# Mutating a nanobody against an aldolase

The target was 2,4-dihydroxyhept-2-ene-1,7-dioic acid aldolase from Alphaproteobacteria.

Target sequence: MPASRAVVPTASASRYLQQLCKHWGHKFEVSFDPTAGKVALPSGPVELAASDTVLEVTCRIEGEGDLPRMQQVVADHLNRFAHREGELQFDWQPLA

Starting nanobody, numbered sequentially: DVQLVESGGGSVQAGGSLRLSCAASGRILSNPIFAWFRQAPGKEREFVVAINRRSGRTSYADSVKGRFTISVDNAKDTVYLQMNSLKPEDTAVYYCAAFNIPGSTPGVLEYWGLGTQVTVSS

In silico complex, binder last:
């Protein structure tokens, strides 16, 4: 079951997390608070963790789809919110 | 045995330049992600720039893009921040930080230097 994680240094992690979760809450099952979020995409869950210094994003395939496409969809959506910090760079690393 | 040491701060007139250094040793050398944050008195800490040492990918805050450049010298295990066209608004303590990717990359979860002061006078 393929999974990947990225850690993005940012001072706005909670804002990005909440904006993404609110955006996708109209289409998918989502639970979140200011520091943690989970979105049930058709391909599998996206989990987000926010601190004062990083946004941690984990993508996991549990259904149909592929990990690179899931990663791109998540990164593209988060980058629509990244006005003041420039484009967020996701250096996705595989998980066991 | 982990160290992350900033240097190169100081005072400069608006329009000037400074180069900050962030020297890493110990387990920190395995961390892929290095970043600079800054904090001015009475303000929240803000993101400035990050680099992944393995991929070379960089990310810059809009307020510094085009003026600041991050780079890595792997022979010296040092990350540099070249700061050009400095403005009074850039006055802050600059902190170097290193991050790993939990469950994937080695290194230390999150480690911070003590910071170096940058003062830009008008």

All structures and binding outcomes were computed, and none was measured.

## Trial 1: Ala35Gly, Pro102Ala, Gly103Glu

Placed in the starting design, the first reference, these mutations shifted predicted binding very unfavorably. In CDR1, Gly35 lacked the methyl group that had rested against target Pro9, a plausible cost. In CDR3, Ala102 kept the backbone hydrogen bond to target Arg5, while Glu103 only grazed that residue.

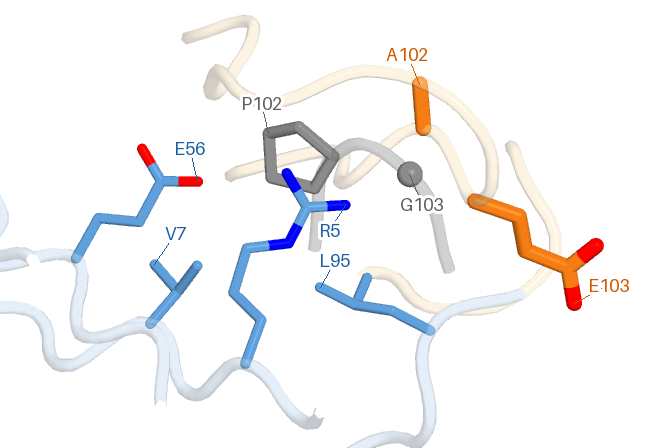
Pro102Ala and Gly103Glu near target Arg5 and Leu95, with old side chains gray, new ones orange and target residues blue. The close-ups each come from a single predicted structure, whose polar contacts are dashed; the text follows the consensus of the predictions, so the two can differ.

## Trial 2: Ala50Leu, Ile101Pro

This pair greatly loosened the binder's predicted grip. Ile101 had lain against target Arg5, Val7 and Gln93, whereas proline made no stable contact. Leu50 in CDR2 still met target Pro9, but binder Ala35 and Phe47 no longer did, suggesting that the larger side chain crowded them out.

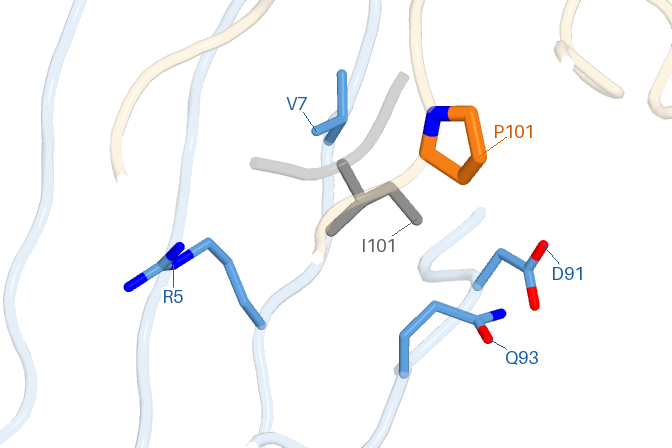
Ile101Pro beside target Arg5, Val7 and Gln93.

## Trial 3: Asn100Gln, Gly103Leu, Thr105Ser

The predicted outcome of these CDR3 mutations was a wash, and the reference stayed. Gln100 and Leu103 gave up only faint contacts, while Ser105 gained a backbone hydrogen bond to target Arg5. None of the original residues had engaged the target closely, which may explain the tolerance.

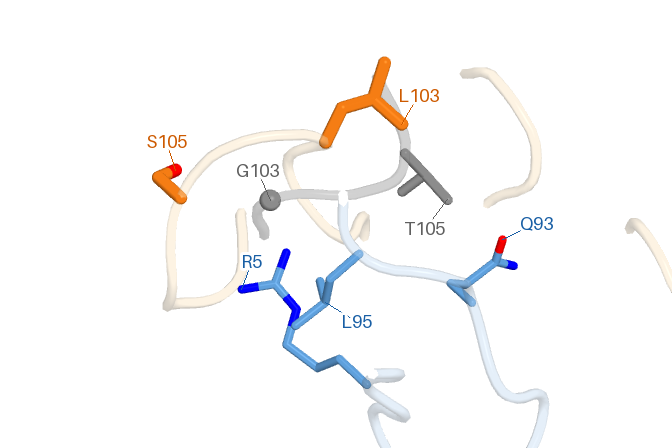
Gly103Leu and Thr105Ser near target Arg5, Gln93 and Leu95.

## Trial 4: Ser55Thr, Phe99Tyr, Gly103Ala

This variant was predicted to outperform the reference and replaced it. Tyr99 in CDR3 preserved the ring's packing against target Pro9 and Val54 and added a hydrogen bond to the backbone of target Thr53, presumably through its hydroxyl. Ala103 remained peripheral.

In CDR2, Thr55 settled against target Asp91, whose salt bridge passed from binder Arg57 to Arg54. Either loop could have supplied the gain.

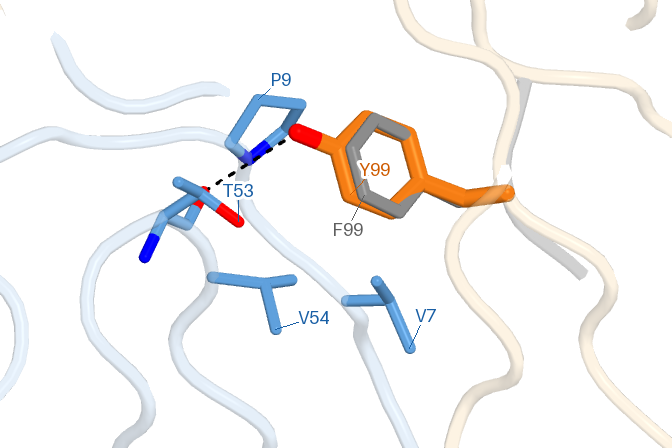
Phe99Tyr among target Val7, Pro9, Thr53 and Val54.

## Trial 5: Arg54Tyr, Tyr99Gln

For this variant, predicted binding deteriorated sharply from the new reference. No reliable pose emerged, so its contacts were unknown. The mutations removed both the charge that had paired with target Asp91 and the ring that had covered target Pro9 and Val54.

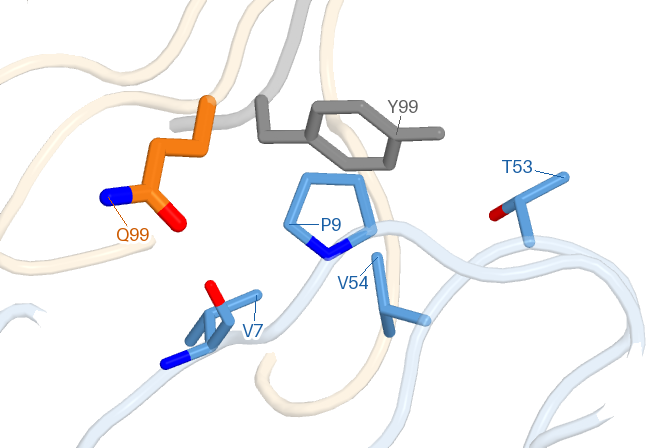
Tyr99Gln with target Val7, Pro9, Thr53 and Val54.

## Trial 6: Ser59Lys, Pro106Ala

Introduced into the reference, these mutations shifted modelled binding unfavorably. Lys59 in CDR2 repeated serine's hydrogen bonds to the backbone of target Glu85 and Glu87, and the Ala106 backbone bonded to target Arg5. The cost may have lain elsewhere: binder Asp62 lost its backbone bond to target Arg84, and the salt bridge with target Asp91 returned from binder Arg54 to Arg57.

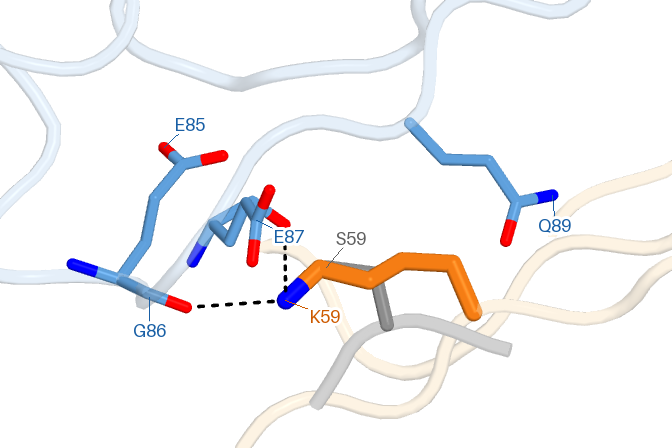
Ser59Lys beside target Glu85, Gly86 and Glu87.

## Trial 7: Gly107Tyr, Glu110Leu

With these CDR3 mutations, the computed grip became much looser. The Gly107 backbone had hydrogen-bonded to target Arg5 and Glu56, and Glu110 to target Ser51 and Thr53. All these bonds disappeared. Leucine had no polar group to offer, and tyrosine probably could not approach as closely as glycine.

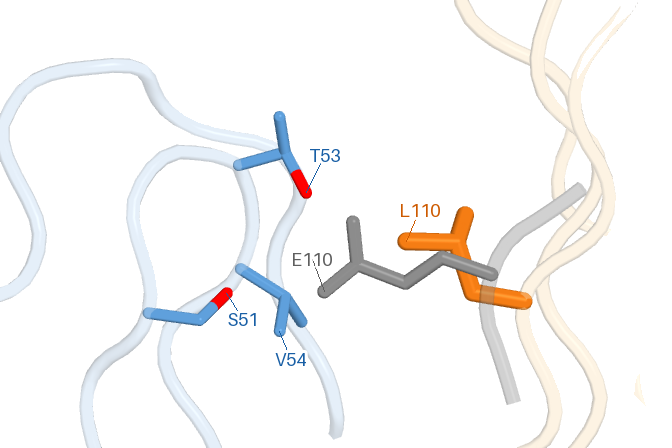
Glu110Leu near target Ser51, Thr53 and Val54.

## Trial 8: Arg54Gln, Tyr99Ser

Against the reference, the predicted result was a heavy loss. The binder could not be placed with confidence, but neutral glutamine could not have kept the salt bridge to target Asp91, and serine was probably too small to span target Pro9 and Val54.

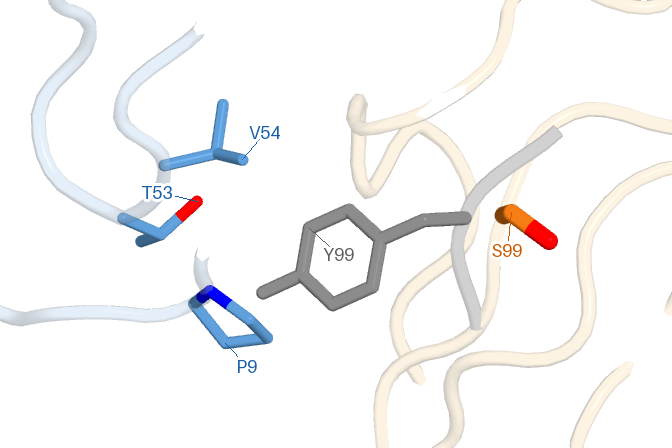
Tyr99Ser laid onto the reference pose, with target Pro9, Thr53 and Val54.

## Trial 9: Ala103His, Gly107Asn

In the prediction, this binder fell far short of the reference. His103, like alanine, only brushed the target near Pro94. Asn107 lost glycine's backbone bonds to target Arg5 and Glu56, as tyrosine had, suggesting that this position needed glycine's small size or backbone freedom.

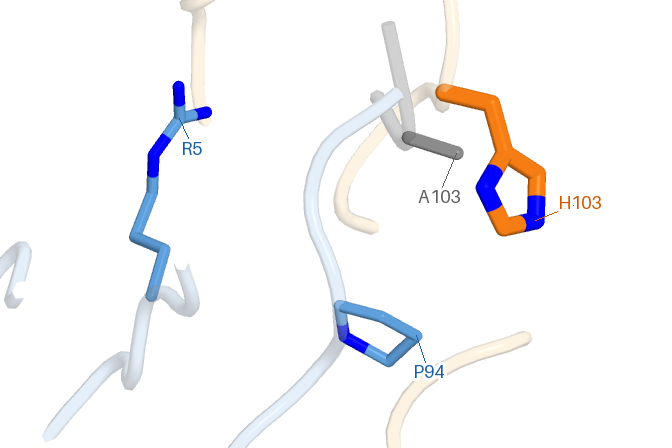
Ala103His near target Arg5 and Pro94.

## Trial 10: Ala35Asp, Pro106Tyr, Gly107Asp

Binding was predicted to deteriorate greatly for this variant, which had no dependable pose. Judging from the reference, Asp35 would have pressed a charge against nonpolar target Pro9, Asp107 might have repelled target Glu56, and Tyr106 would have added bulk nearby.

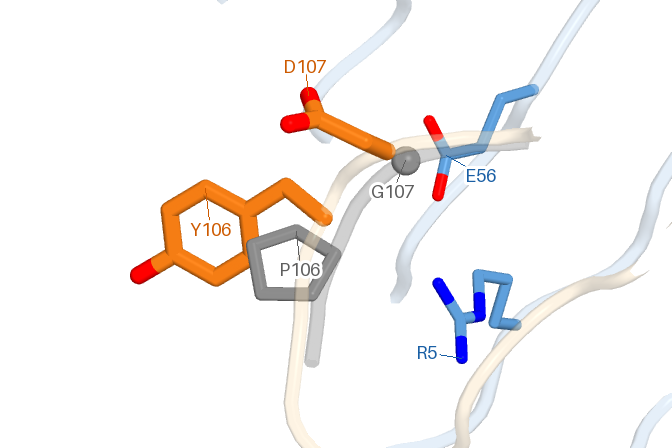
Pro106Tyr and Gly107Asp laid onto the reference pose, with target Arg5 and Glu56.

## Trial 11: Tyr99Ser, Glu110Asp

Together these mutations moved predicted binding far in the unfavorable direction, leaving the pose uncertain. Serine removed the ring that had met target Pro9 and Val54. Aspartate kept glutamate's charge but, being one methylene shorter, may not have reached target Ser51 and Thr53.

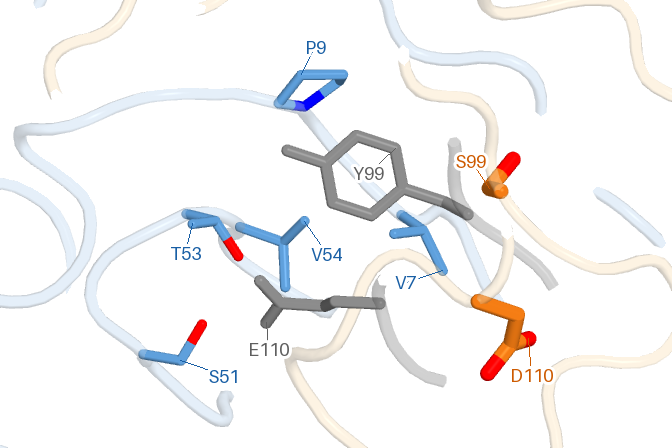
Tyr99Ser and Glu110Asp with target Pro9, Ser51, Thr53 and Val54.

## Trial 12: Asn52Lys, Arg57Gln, Val108Asn

These mutations loosened the modelled grip. In CDR2, Lys52 still touched target Asp91 but lost asparagine's hydrogen bond, while Gln57 preserved arginine's contacts with target Gln89. In CDR3, polar Asn108 gave up valine's packing against target Val7 and Glu56. Positions 52 and 108 were thus the likelier causes.

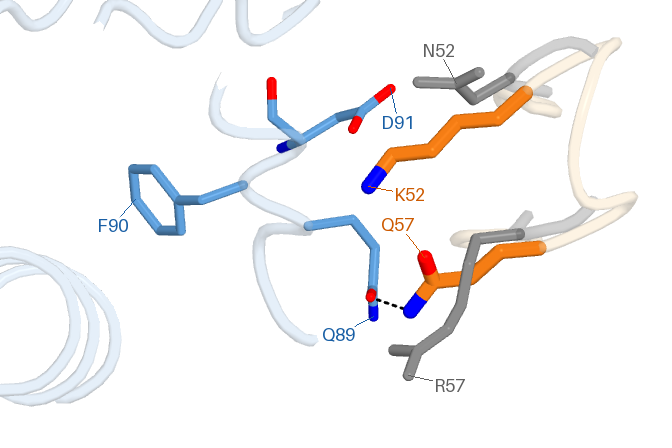
Asn52Lys and Arg57Gln beside target Gln89, Phe90 and Asp91.

## Trial 13: Arg54His, Pro102Asp

The computed outcome was a large loss relative to the reference. His54, shorter than arginine and mostly neutral, lost the salt bridge to target Asp91 and the packing against target Gln93. Asp102 retained the backbone bond to target Arg5, but the pose shifted and binder Gly107 lost its bond to target Glu56.

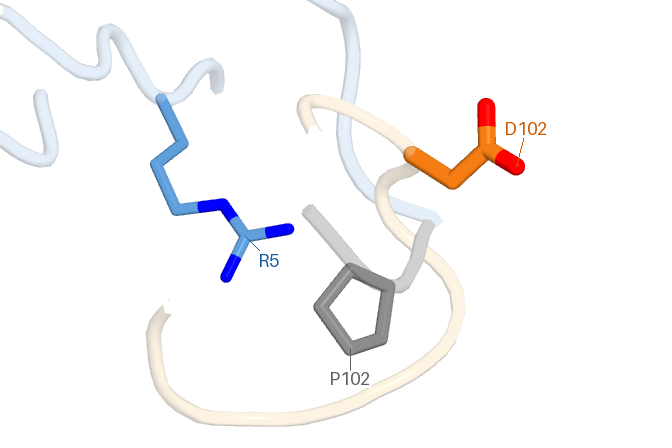
Pro102Asp beside target Arg5.

## Trial 14: Arg54Ser, Tyr99Phe

This binder was predicted to underperform the reference by a wide margin. Ser54 made no lasting contact, forfeiting the salt bridge to target Asp91. Phe99 kept the aromatic packing but lacked the hydrogen bond to target Thr53. The ring alone appeared insufficient, although the two polar losses could not be weighed separately.

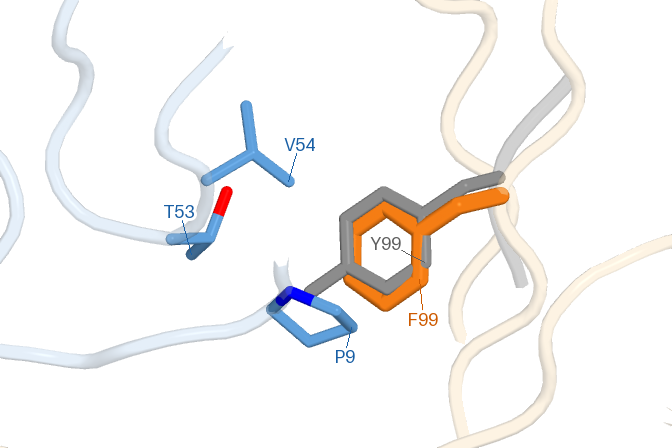
Tyr99Phe against target Pro9, Thr53 and Val54.

## Trial 15: Ile33Trp, Thr58Ala, Glu110Tyr

Expected binding deteriorated severely for this variant, and no trustworthy pose was found. Tryptophan may have overfilled the space where CDR1 Ile33 met target Val7 and Pro9, and tyrosine may have disrupted glutamate's bonds to target Ser51 and Thr53. Thr58 had only skimmed target Gln89.

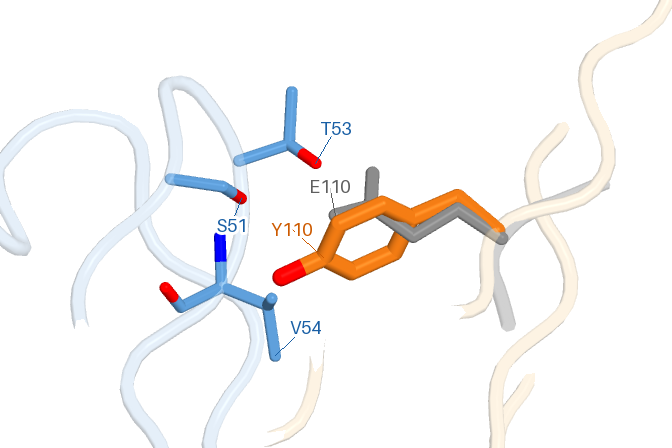
Glu110Tyr laid onto the reference pose, with target Ser51, Thr53 and Val54.

## Trial 16: Ser59Arg, Pro102Ile

Placed in the reference, these mutations shifted predicted binding favorably, and both were carried forward. Ser59 had hydrogen-bonded to the backbone of target Glu85 and Glu87. Arg59 bonded to the backbone of target Pro9 and Glu85, formed a salt bridge with that glutamate, and lay along target Gly86, Glu87 and Leu88.

Ile102 simply kept the backbone bond to target Arg5, so arginine was the likelier contributor, though it was not tested alone. Its broad guanidinium group may explain why it made contacts that Lys59 had not.

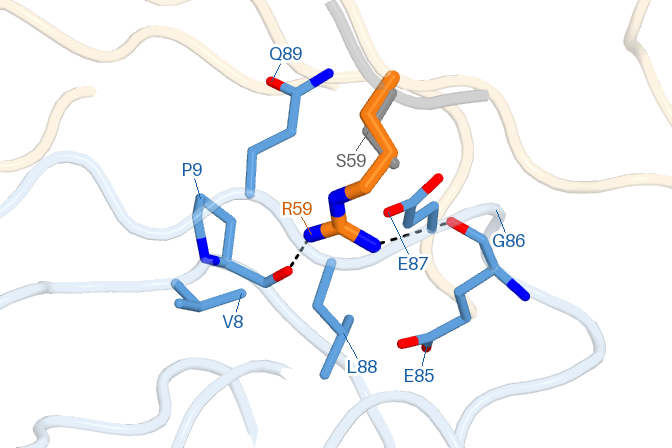
Ser59Arg with target Pro9 and Glu85 through Gln89.

## Trial 17: Gly56Arg, Arg59Ser, Ala103Leu

These mutations loosened the predicted grip relative to the new reference. Restoring Ser59 reduced arginine's network to a hydrogen bond with the backbone of target Glu87, consistent with a role for Arg59. However, Leu103 also sat less closely against target Leu95 than alanine had. Position 56 made no steady contact before or after.

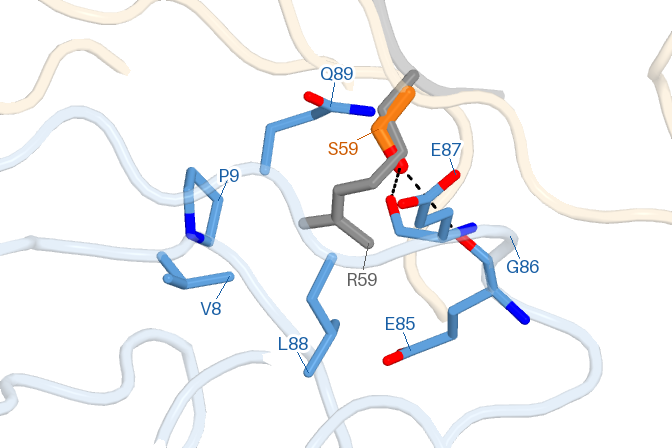
Arg59Ser with target Pro9 and Glu85 through Gln89.

## The final design

The best design came from trial 16 and carried Ser55Thr, Ser59Arg, Phe99Tyr, Pro102Ile and Gly103Ala. It was predicted to bind far better than the start, with a confidently modelled interface.

Final sequence: DVQLVESGGGSVQAGGSLRLSCAASGRILSNPIFAWFRQAPGKEREFVVAINRRTGRTRYADSVKGRFTISVDNAKDTVYLQMNSLKPEDTAVYYCAAYNIIASTPGVLEYWGLGTQVTVSS

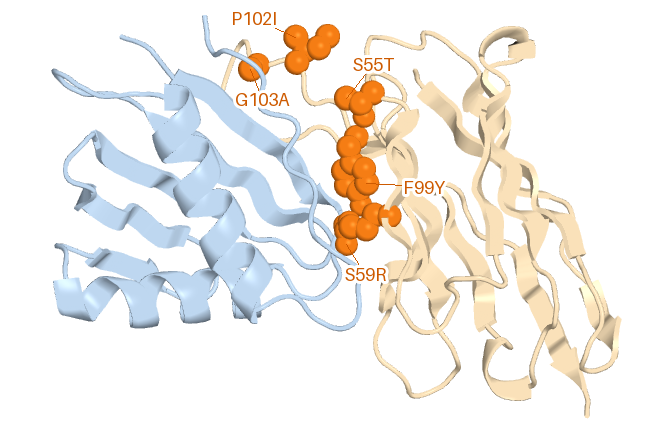
The final complex, with the target pale blue, the binder pale orange and side chains that differ from the start as orange spheres.

## What the predictions favored

Because mutations always came in groups, preferences at single positions remained inferences. The predictions favored a nonpolar cradle for target Pro9, built from binder Ile33, Ala35, Phe37, Phe47 and Tyr99, with Ile101 and Val108 covering target Val7. Tyrosine suited position 99 by combining ring packing with a hydrogen bond.

Around this core, they favored binder Arg54 and Asn52 facing target Asp91, Arg59 along the target's Glu85 loop, and Glu110 reaching target Thr53. CDR3 held target Arg5 through its backbone, a bond that survived every side chain tried at position 102 but appeared to need glycine at 107.

The changes to avoid were those seen in designs predicted to be much weaker: removing the charge at binder position 54 or the ring at 99, replacing Ala35, Gly107 or Glu110, putting proline at 101, and adding bulk at 33 or 50 beside target Pro9.